Biochemist: What are the two sequences?

Structural biologist: The target is S-phase kinase-associated protein 1A from Hymenostomatida: MDVEDNNQNNGMLGLILKNDQRVEVDPRFKNVSVLVKELSETNNGEDIPISQISIEMLNVILDYCKRHNWNPPKVSKPLQSGELQKNLSEQDYLFIKDYPIYKDNRLNDLLQAAYYLQIQTLYDVCICRIATEFYFGKDQSSFDDLKKKLQVTEDLTIEQEEKIQKEYPWIQ

The starting design is a 66-residue minibinder: MSRRQIIFFFFRYLAELIKNKESDEKIAKAFDGVKNYIDEDDDDDEESKFLRKLLKYFQLAVKYFF

Computed backbone of the complex, before any changes:
């Protein structure tokens, strides 16, 4: 009984999602999302509208929050390695490692949701996942993977490169 | 010569500019050039959507993590 009384006014955080769907979440979400925190300061205890977010996306973001006990770490920059795991905390790596960059829109949708909610830590995790696919310093596998994704088996010949350089003068 | 071979060549060129620490202006011009190449057809087909996404992602990587 005392737990219910303690939670009734300082308990769950009310959110209004896409299609006016109302949900209640852990109030520690304010510690992760700058948008939610700032809106909570002006909504006078009312439900917080985040109408660009579906319940499905919210559940993904809440999983991210729970993995970090609502205190996600900063992501180190610049990129230190072409190996994703070496650039992220263990929980960030496990969260993001299976997101494809090209097969579907899951990663882009997550990136956009993190941007909208102003969850900088999650935004950086998404960009880090992307950046390792374009790492070309010490790990040539990122270019090999891009070549496979583009289904390119043969490089341009020297004559073909020269033709392209004439056609696109911004190449030097 | 295929569109995808040309795109791969452009991505390698972009990578070389970045590796050589060329000016921000030259790198931005090159990204714009690749974007314009992809957009020469105003097709909204799946390949063009994929290539725009890949270029956007490369540019984000450069901006925030390189």
């Amino acid at each position: 009984m005392d737990v219910e009384d303690n939670n009734q006014n300082n308990g769950m955080l009310g959110l209004i999602l896409k299609n006016d769907q109302r949900v209640e979440v852990d109030p520690r979400f304010k510690n992760v999302s700058v948008l939610v925190k700032e809106l909570s300061e002006t909504n006078n205890g009312e439900d917080i509208p985040i109408s660009q977010i579906s319940i499905e996306m919210l559940n993904v973001i809440l999983d991210y929050c729970k993995r970090h006990n609502w205190n996600p770490p900063k992501v180190s920059k610049p990129l230190q390695s072409g190996e994703l795991q070496k650039n992220l905390s263990e929980q960030d790596y496990l969260f993001i490692k299976d997101y494809p960059i090209y097969k579907d829109n899951r990663l882009n949708d997550l990136l956009q949701a993190a941007y909208y909610l102003q969850i900088q830590t999650l935004y950086d995790v998404c960009i880090c996942r992307i950046a390792t696919e374009f790492y070309f310093g010490k790990d040539q596998s990122s270019f090999d993977d891009l070549k496979k994704k583009l289904q390119v088996t043969e490089d341009l010949t020297i004559e073909q490169e020269e033709k392209i350089q004439k056609e696109y003068p911004w190449i030097q | 010569m295929s569109r995808r071979q040309i795109i791969f060549f452009f991505f390698r060129y972009l990578a070389e500019l970045i590796k050589n620490k060329e000016s921000d202006e030259k790198i931005a011009k090159a990204f714009d050039g690749v974007k314009n190449y992809i957009d020469e057809d105003d097709d909204d087909d799946e390949e063009s959507k994929f290539l725009r996404k890949l270029l956007k992602y490369f540019q984000l990587a450069v901006k925030y993590f390189f």

Biochemist: Where do they meet?

Structural biologist: The binder's three helices lie against target helices and loops between Val75 and Gln172, so any residue numbered 66 or lower is the binder's. All structures and outcomes here come from computation, not measurement.

Biochemist: Take K56R. Lys56, in the binder's third helix, only grazes target Asn108 and Gln112. What happens?

Structural biologist: Computed binding is essentially unchanged, so the starting design remains the running best. Arginine keeps the charge and brushes the same residues, plus Leu111.

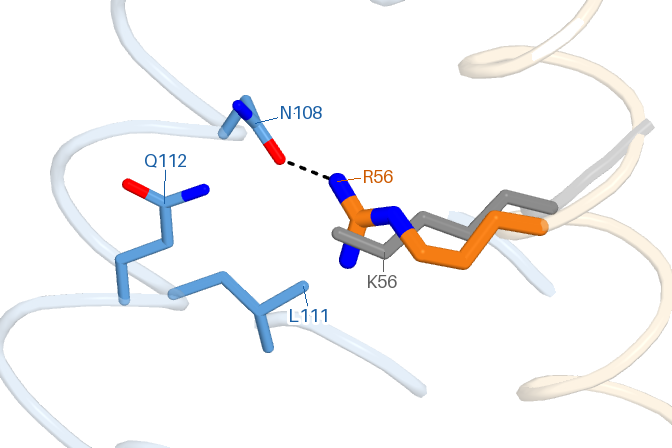
K56R near target Asn108, Leu111 and Gln112, with the old side chain gray, the new one orange and target residues blue. In every panel, a dashed line is a polar contact in that particular model; only those that persist from model to model count as bonds in the text.

Biochemist: What about F8I? Phe8, in the first helix, rests against target Phe143, Leu146, Lys147 and Leu150.

Structural biologist: The predicted effect is neutral, and it isn't kept. Isoleucine retains all but Phe143, which binder Phe11 picks up. A sizable aliphatic side chain apparently suffices.

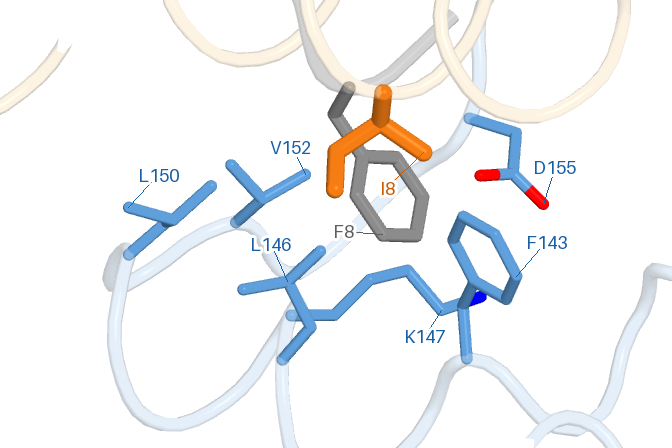
F8I with target Phe143, Leu146, Lys147 and Leu150.

Biochemist: L60V changes a third-helix leucine that contacts target Ile127.

Structural biologist: Computed binding goes down. Valine still reaches Ile127, but binder Tyr64 moves off Tyr123 toward Lys77 and Leu79, and Phe65 loses Val75 and Lys77. The shorter side chain may seat this helix differently.

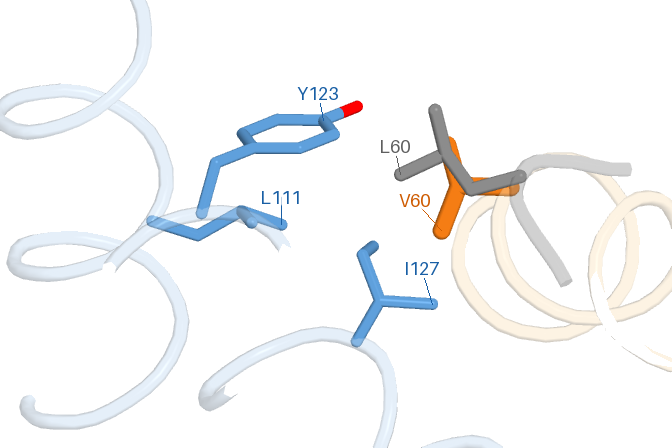
L60V with target Leu111, Tyr123 and Ile127.

Biochemist: And F8G with Y57F? Phe8 has the contacts I mentioned. Tyr57 lies against target Ile101, Ile130 and Phe134 and hydrogen-bonds to the Asn108 backbone.

Structural biologist: The calculation disfavors the pair. Glycine gives up nearly all the packing at position 8, while Phe57 loses the hydrogen bond and Phe134. Either could be responsible.

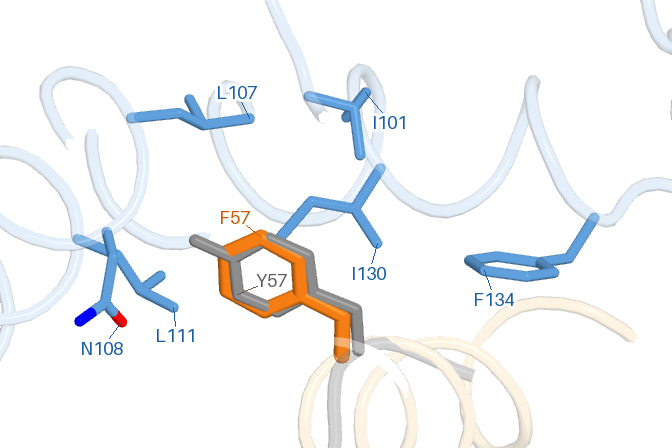
Y57F with target Ile101, Asn108, Ile130 and Phe134.

Biochemist: Now F65D. Phe65, ending the third helix, sits among target Val75, Lys77, Leu79, Asp124, Ile127, Cys128 and Ala131, with a backbone hydrogen bond to Leu79.

Structural biologist: Predicted binding is weaker. Aspartate loses those contacts and merely skims Pro78. A small, charged group probably cannot replace a ring in this largely nonpolar pocket.

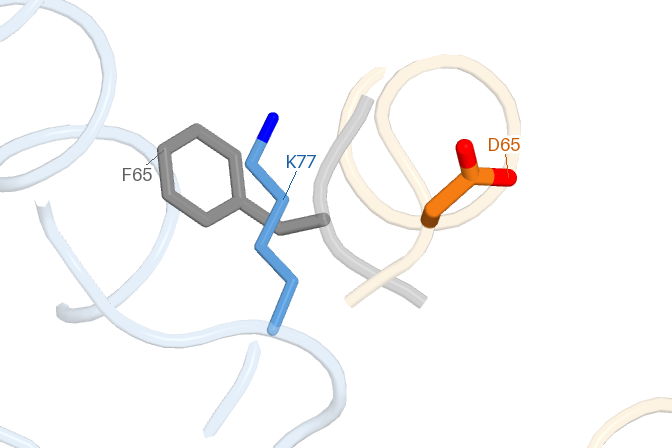
F65D near target Lys77, with the old binder laid onto the new pose.

Biochemist: How does F9N fare? Phe9, in the first helix, touches target Leu156, Glu161 and Ile164.

Structural biologist: It is expected to reduce affinity. Asparagine keeps only Leu156, and is likely too short and polar to cover the patch.

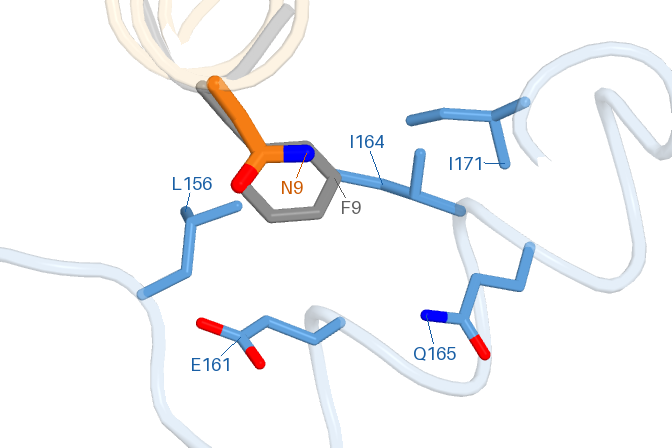
F9N with target Leu156, Glu161 and Ile164.

Biochemist: V34D and Y37M come together in the second helix, where Val34 meets target Trp170 and Tyr37 meets Tyr168.

Structural biologist: Computed binding drops sharply, and the variant cannot be placed on the target with confidence. A charge against tryptophan and the loss of aromatic packing are both plausible causes, but they can't be separated.

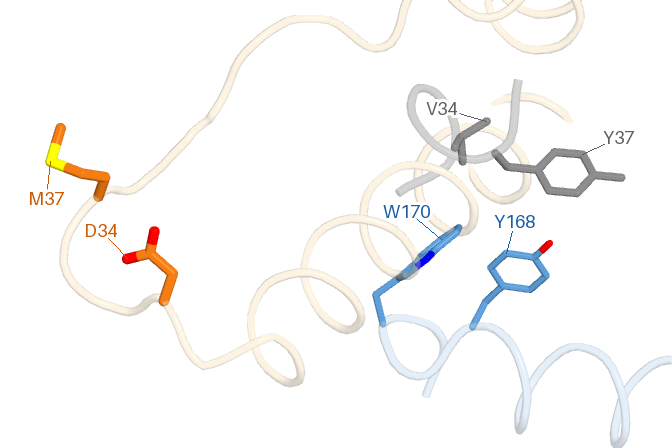
V34D and Y37M near target Tyr168 and Trp170, with the variant laid onto the earlier design's pose.

Biochemist: What does F10R do? Phe10, in the first helix, nestles among target Ile164, Tyr168, Trp170 and Ile171.

Structural biologist: The predicted effect is strongly negative. Arginine forms a salt bridge with Glu167 but abandons the hydrophobic cluster, and an ion pair seems a poor trade for that packing.

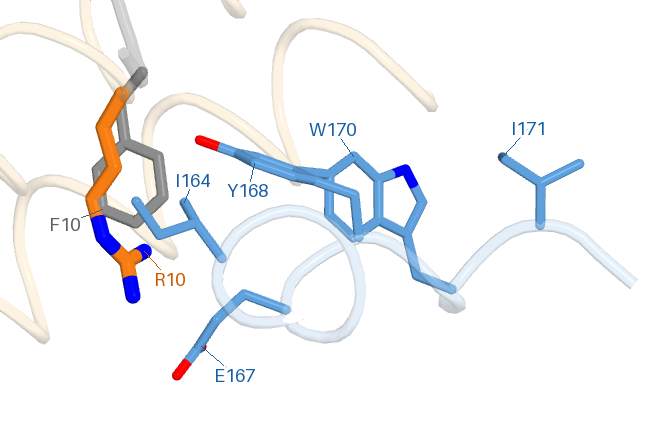
F10R with target Ile164, Glu167, Tyr168, Trp170 and Ile171.

Biochemist: Consider K29E with F58Y. Lys29, in the second helix, leans on target Trp170, and Phe58, in the third, on Phe134 and Phe136.

Structural biologist: Predicted binding stays about level, and neither is kept. Both new residues preserve those contacts, suggesting that the charge reversal and added hydroxyl are tolerated, at least together.

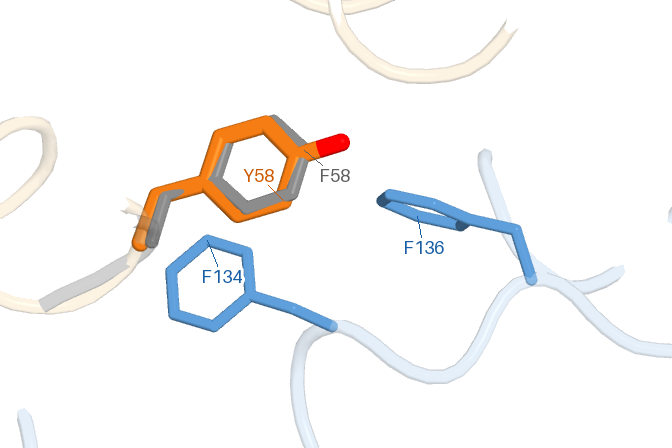
F58Y with target Phe134 and Phe136.

Biochemist: And F9V with F58L? Phe9 covers target Leu156, Glu161 and Ile164, while Phe58 spans Phe134 and Phe136.

Structural biologist: This variant is disfavored by the calculation. Val9 loses Glu161 and Leu58 loses Phe136. Both remain hydrophobic, so reduced reach may be the problem, at either position or both.

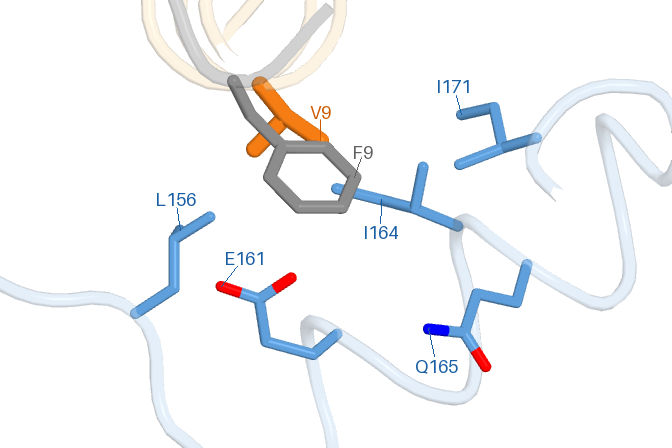
F9V with target Leu156, Glu161 and Ile164.

Biochemist: I6V is paired with K53L. Ile6, in the first helix, touches target Ile164. Lys53, in the third, hydrogen-bonds to Asn105 and the Asp104 backbone.

Structural biologist: Computed binding goes up, and this becomes the running best. Val6 retains Ile164, while Leu53 trades the hydrogen bonds for packing against Asn108. Exposed hydrogen bonds compete with water and may have been worth little, though neither substitution can be credited alone.

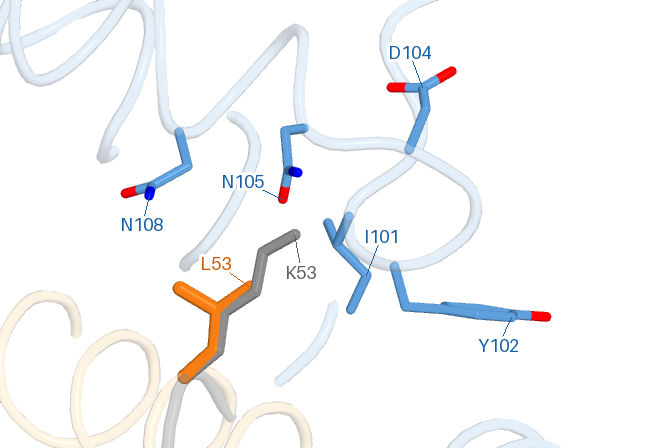
K53L with target Asp104, Asn105 and Asn108.

Biochemist: On that background, what about Y57F alone? Tyr57 still contacts target Ile101, Ile130 and Phe134 and bonds to the Asn108 backbone.

Structural biologist: The predicted effect is negative. Phenylalanine packs against Ile101, Asn108 and Ile130, but loses the hydrogen bond and Phe134. Only the hydroxyl is removed, so it probably anchors the ring.

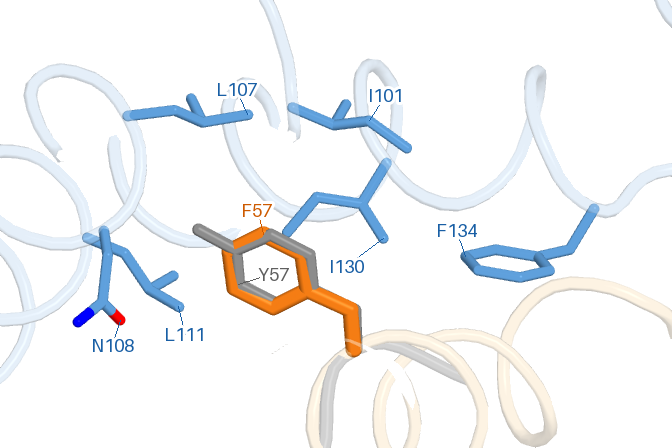
Y57F with target Ile101, Asn108, Ile130 and Phe134.

Biochemist: Take E40A with F65L. Glu40, in the second helix, hydrogen-bonds to target Tyr168, and Phe65 fills the pocket between Leu79 and Ile127.

Structural biologist: Together they are expected to reduce affinity. Ala40 makes no lasting contact, and Leu65 shifts to Ala131 and Phe134. As with aspartate, position 65 loses most of its pocket, but the missing Glu40 bond could also contribute.

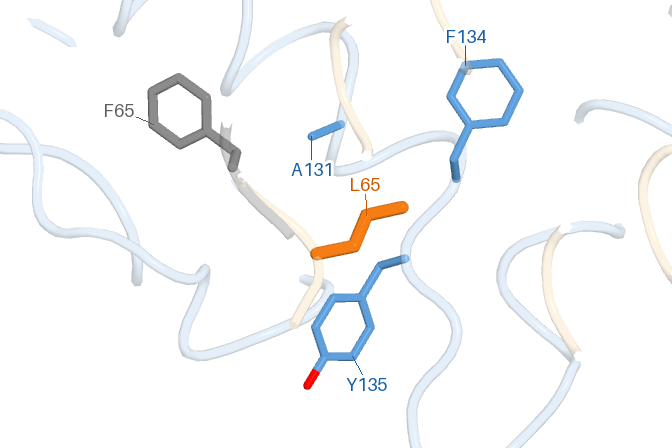
F65L with target Ala131, Phe134 and Tyr135, with the old binder laid onto the new pose.

Biochemist: What about K56R in the running best, where Lys56 hydrogen-bonds to target Asn108?

Structural biologist: Predicted binding is stronger, so Arg56 is carried forward with Val6 and Leu53. It has no persistent target contact, although binder Arg4 gains packing on Val152 and Glu40 on Tyr168. The contacts don't clearly explain the gain. The same substitution was neutral earlier, so its effect may depend on background.

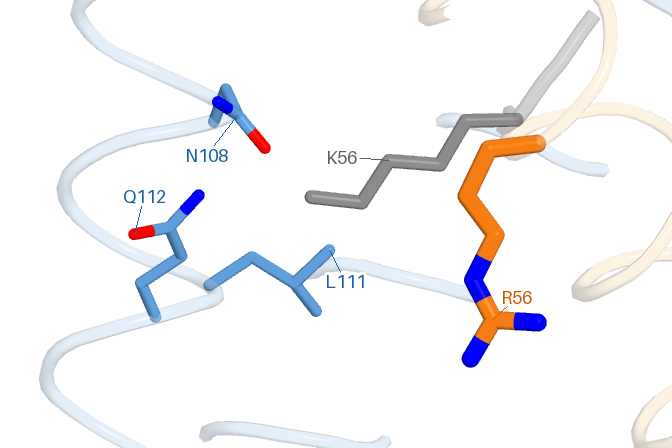
K56R near target Asn108, Leu111 and Gln112.

Biochemist: And F8V with Y57F? Phe8 now touches target Phe143, Leu146, Lys147, Leu150 and Val152, and Tyr57 keeps its packing and its bond to Asn108.

Structural biologist: Computed binding goes down. Val8 loses Leu146 and Leu150, and Phe57 again lacks the hydrogen bond. Since Y57F alone was disfavored, valine's share is uncertain.

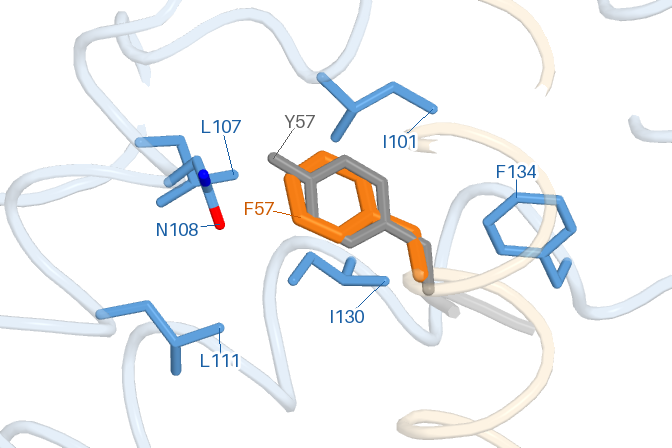
Y57F with target Ile101, Asn108, Ile130 and Phe134.

Biochemist: K19N changes a first-helix lysine that lies against target Phe136.

Structural biologist: The calculation disfavors it. Asparagine makes only glancing contact with Phe136, Gly137 and Lys138. Lysine's long hydrocarbon stem probably supplies packing that the short amide cannot.

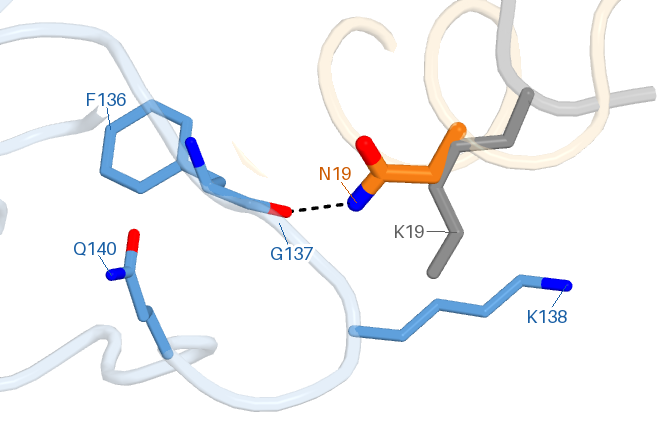
K19N with target Phe136, Gly137 and Lys138.

Biochemist: Which design is best overall?

Structural biologist: The one carrying I6V, K53L and K56R. Its predicted binding is far stronger than the starting design's, with a confidently modelled interface: MSRRQVIFFFFRYLAELIKNKESDEKIAKAFDGVKNYIDEDDDDDEESKFLRLLLRYFQLAVKYFF

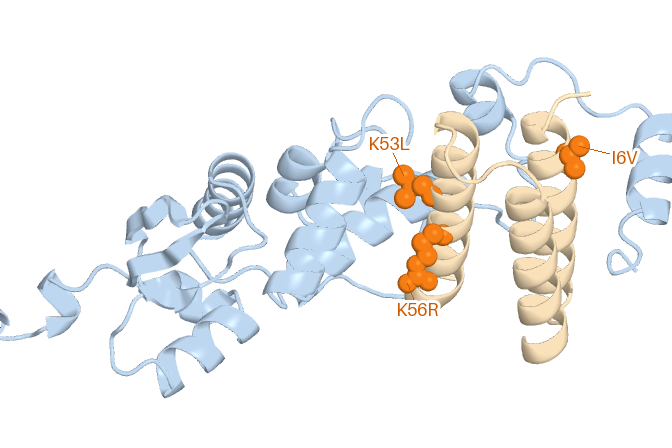
The final complex, with the target pale blue, the binder pale orange and side chains that differ from the start as orange spheres.

Biochemist: So what does this target want from a binder?

Structural biologist: The predictions favor broad hydrophobic coverage, largely by aromatic rings. That means binder Phe9 and Phe10 over the target surface from Leu156 to Ile171, Phe65 in the pocket by Leu79 and Ile127, and Tyr57 with its hydroxyl reaching the Asn108 backbone. Position 8 accepts phenylalanine or isoleucine, and position 58 appears to accept either phenylalanine or tyrosine. Leu60 and Lys19 are preferred to the shorter replacements tried. Val34 and Tyr37 are best left against target Trp170 and Tyr168, since changing both is heavily disfavored. Val6 and Leu53 are favored as a pair, and Arg56 in their company.

The predictions argue against putting charged or small polar groups into the hydrophobic patches, even for a salt bridge, and against removing the Tyr57 hydroxyl.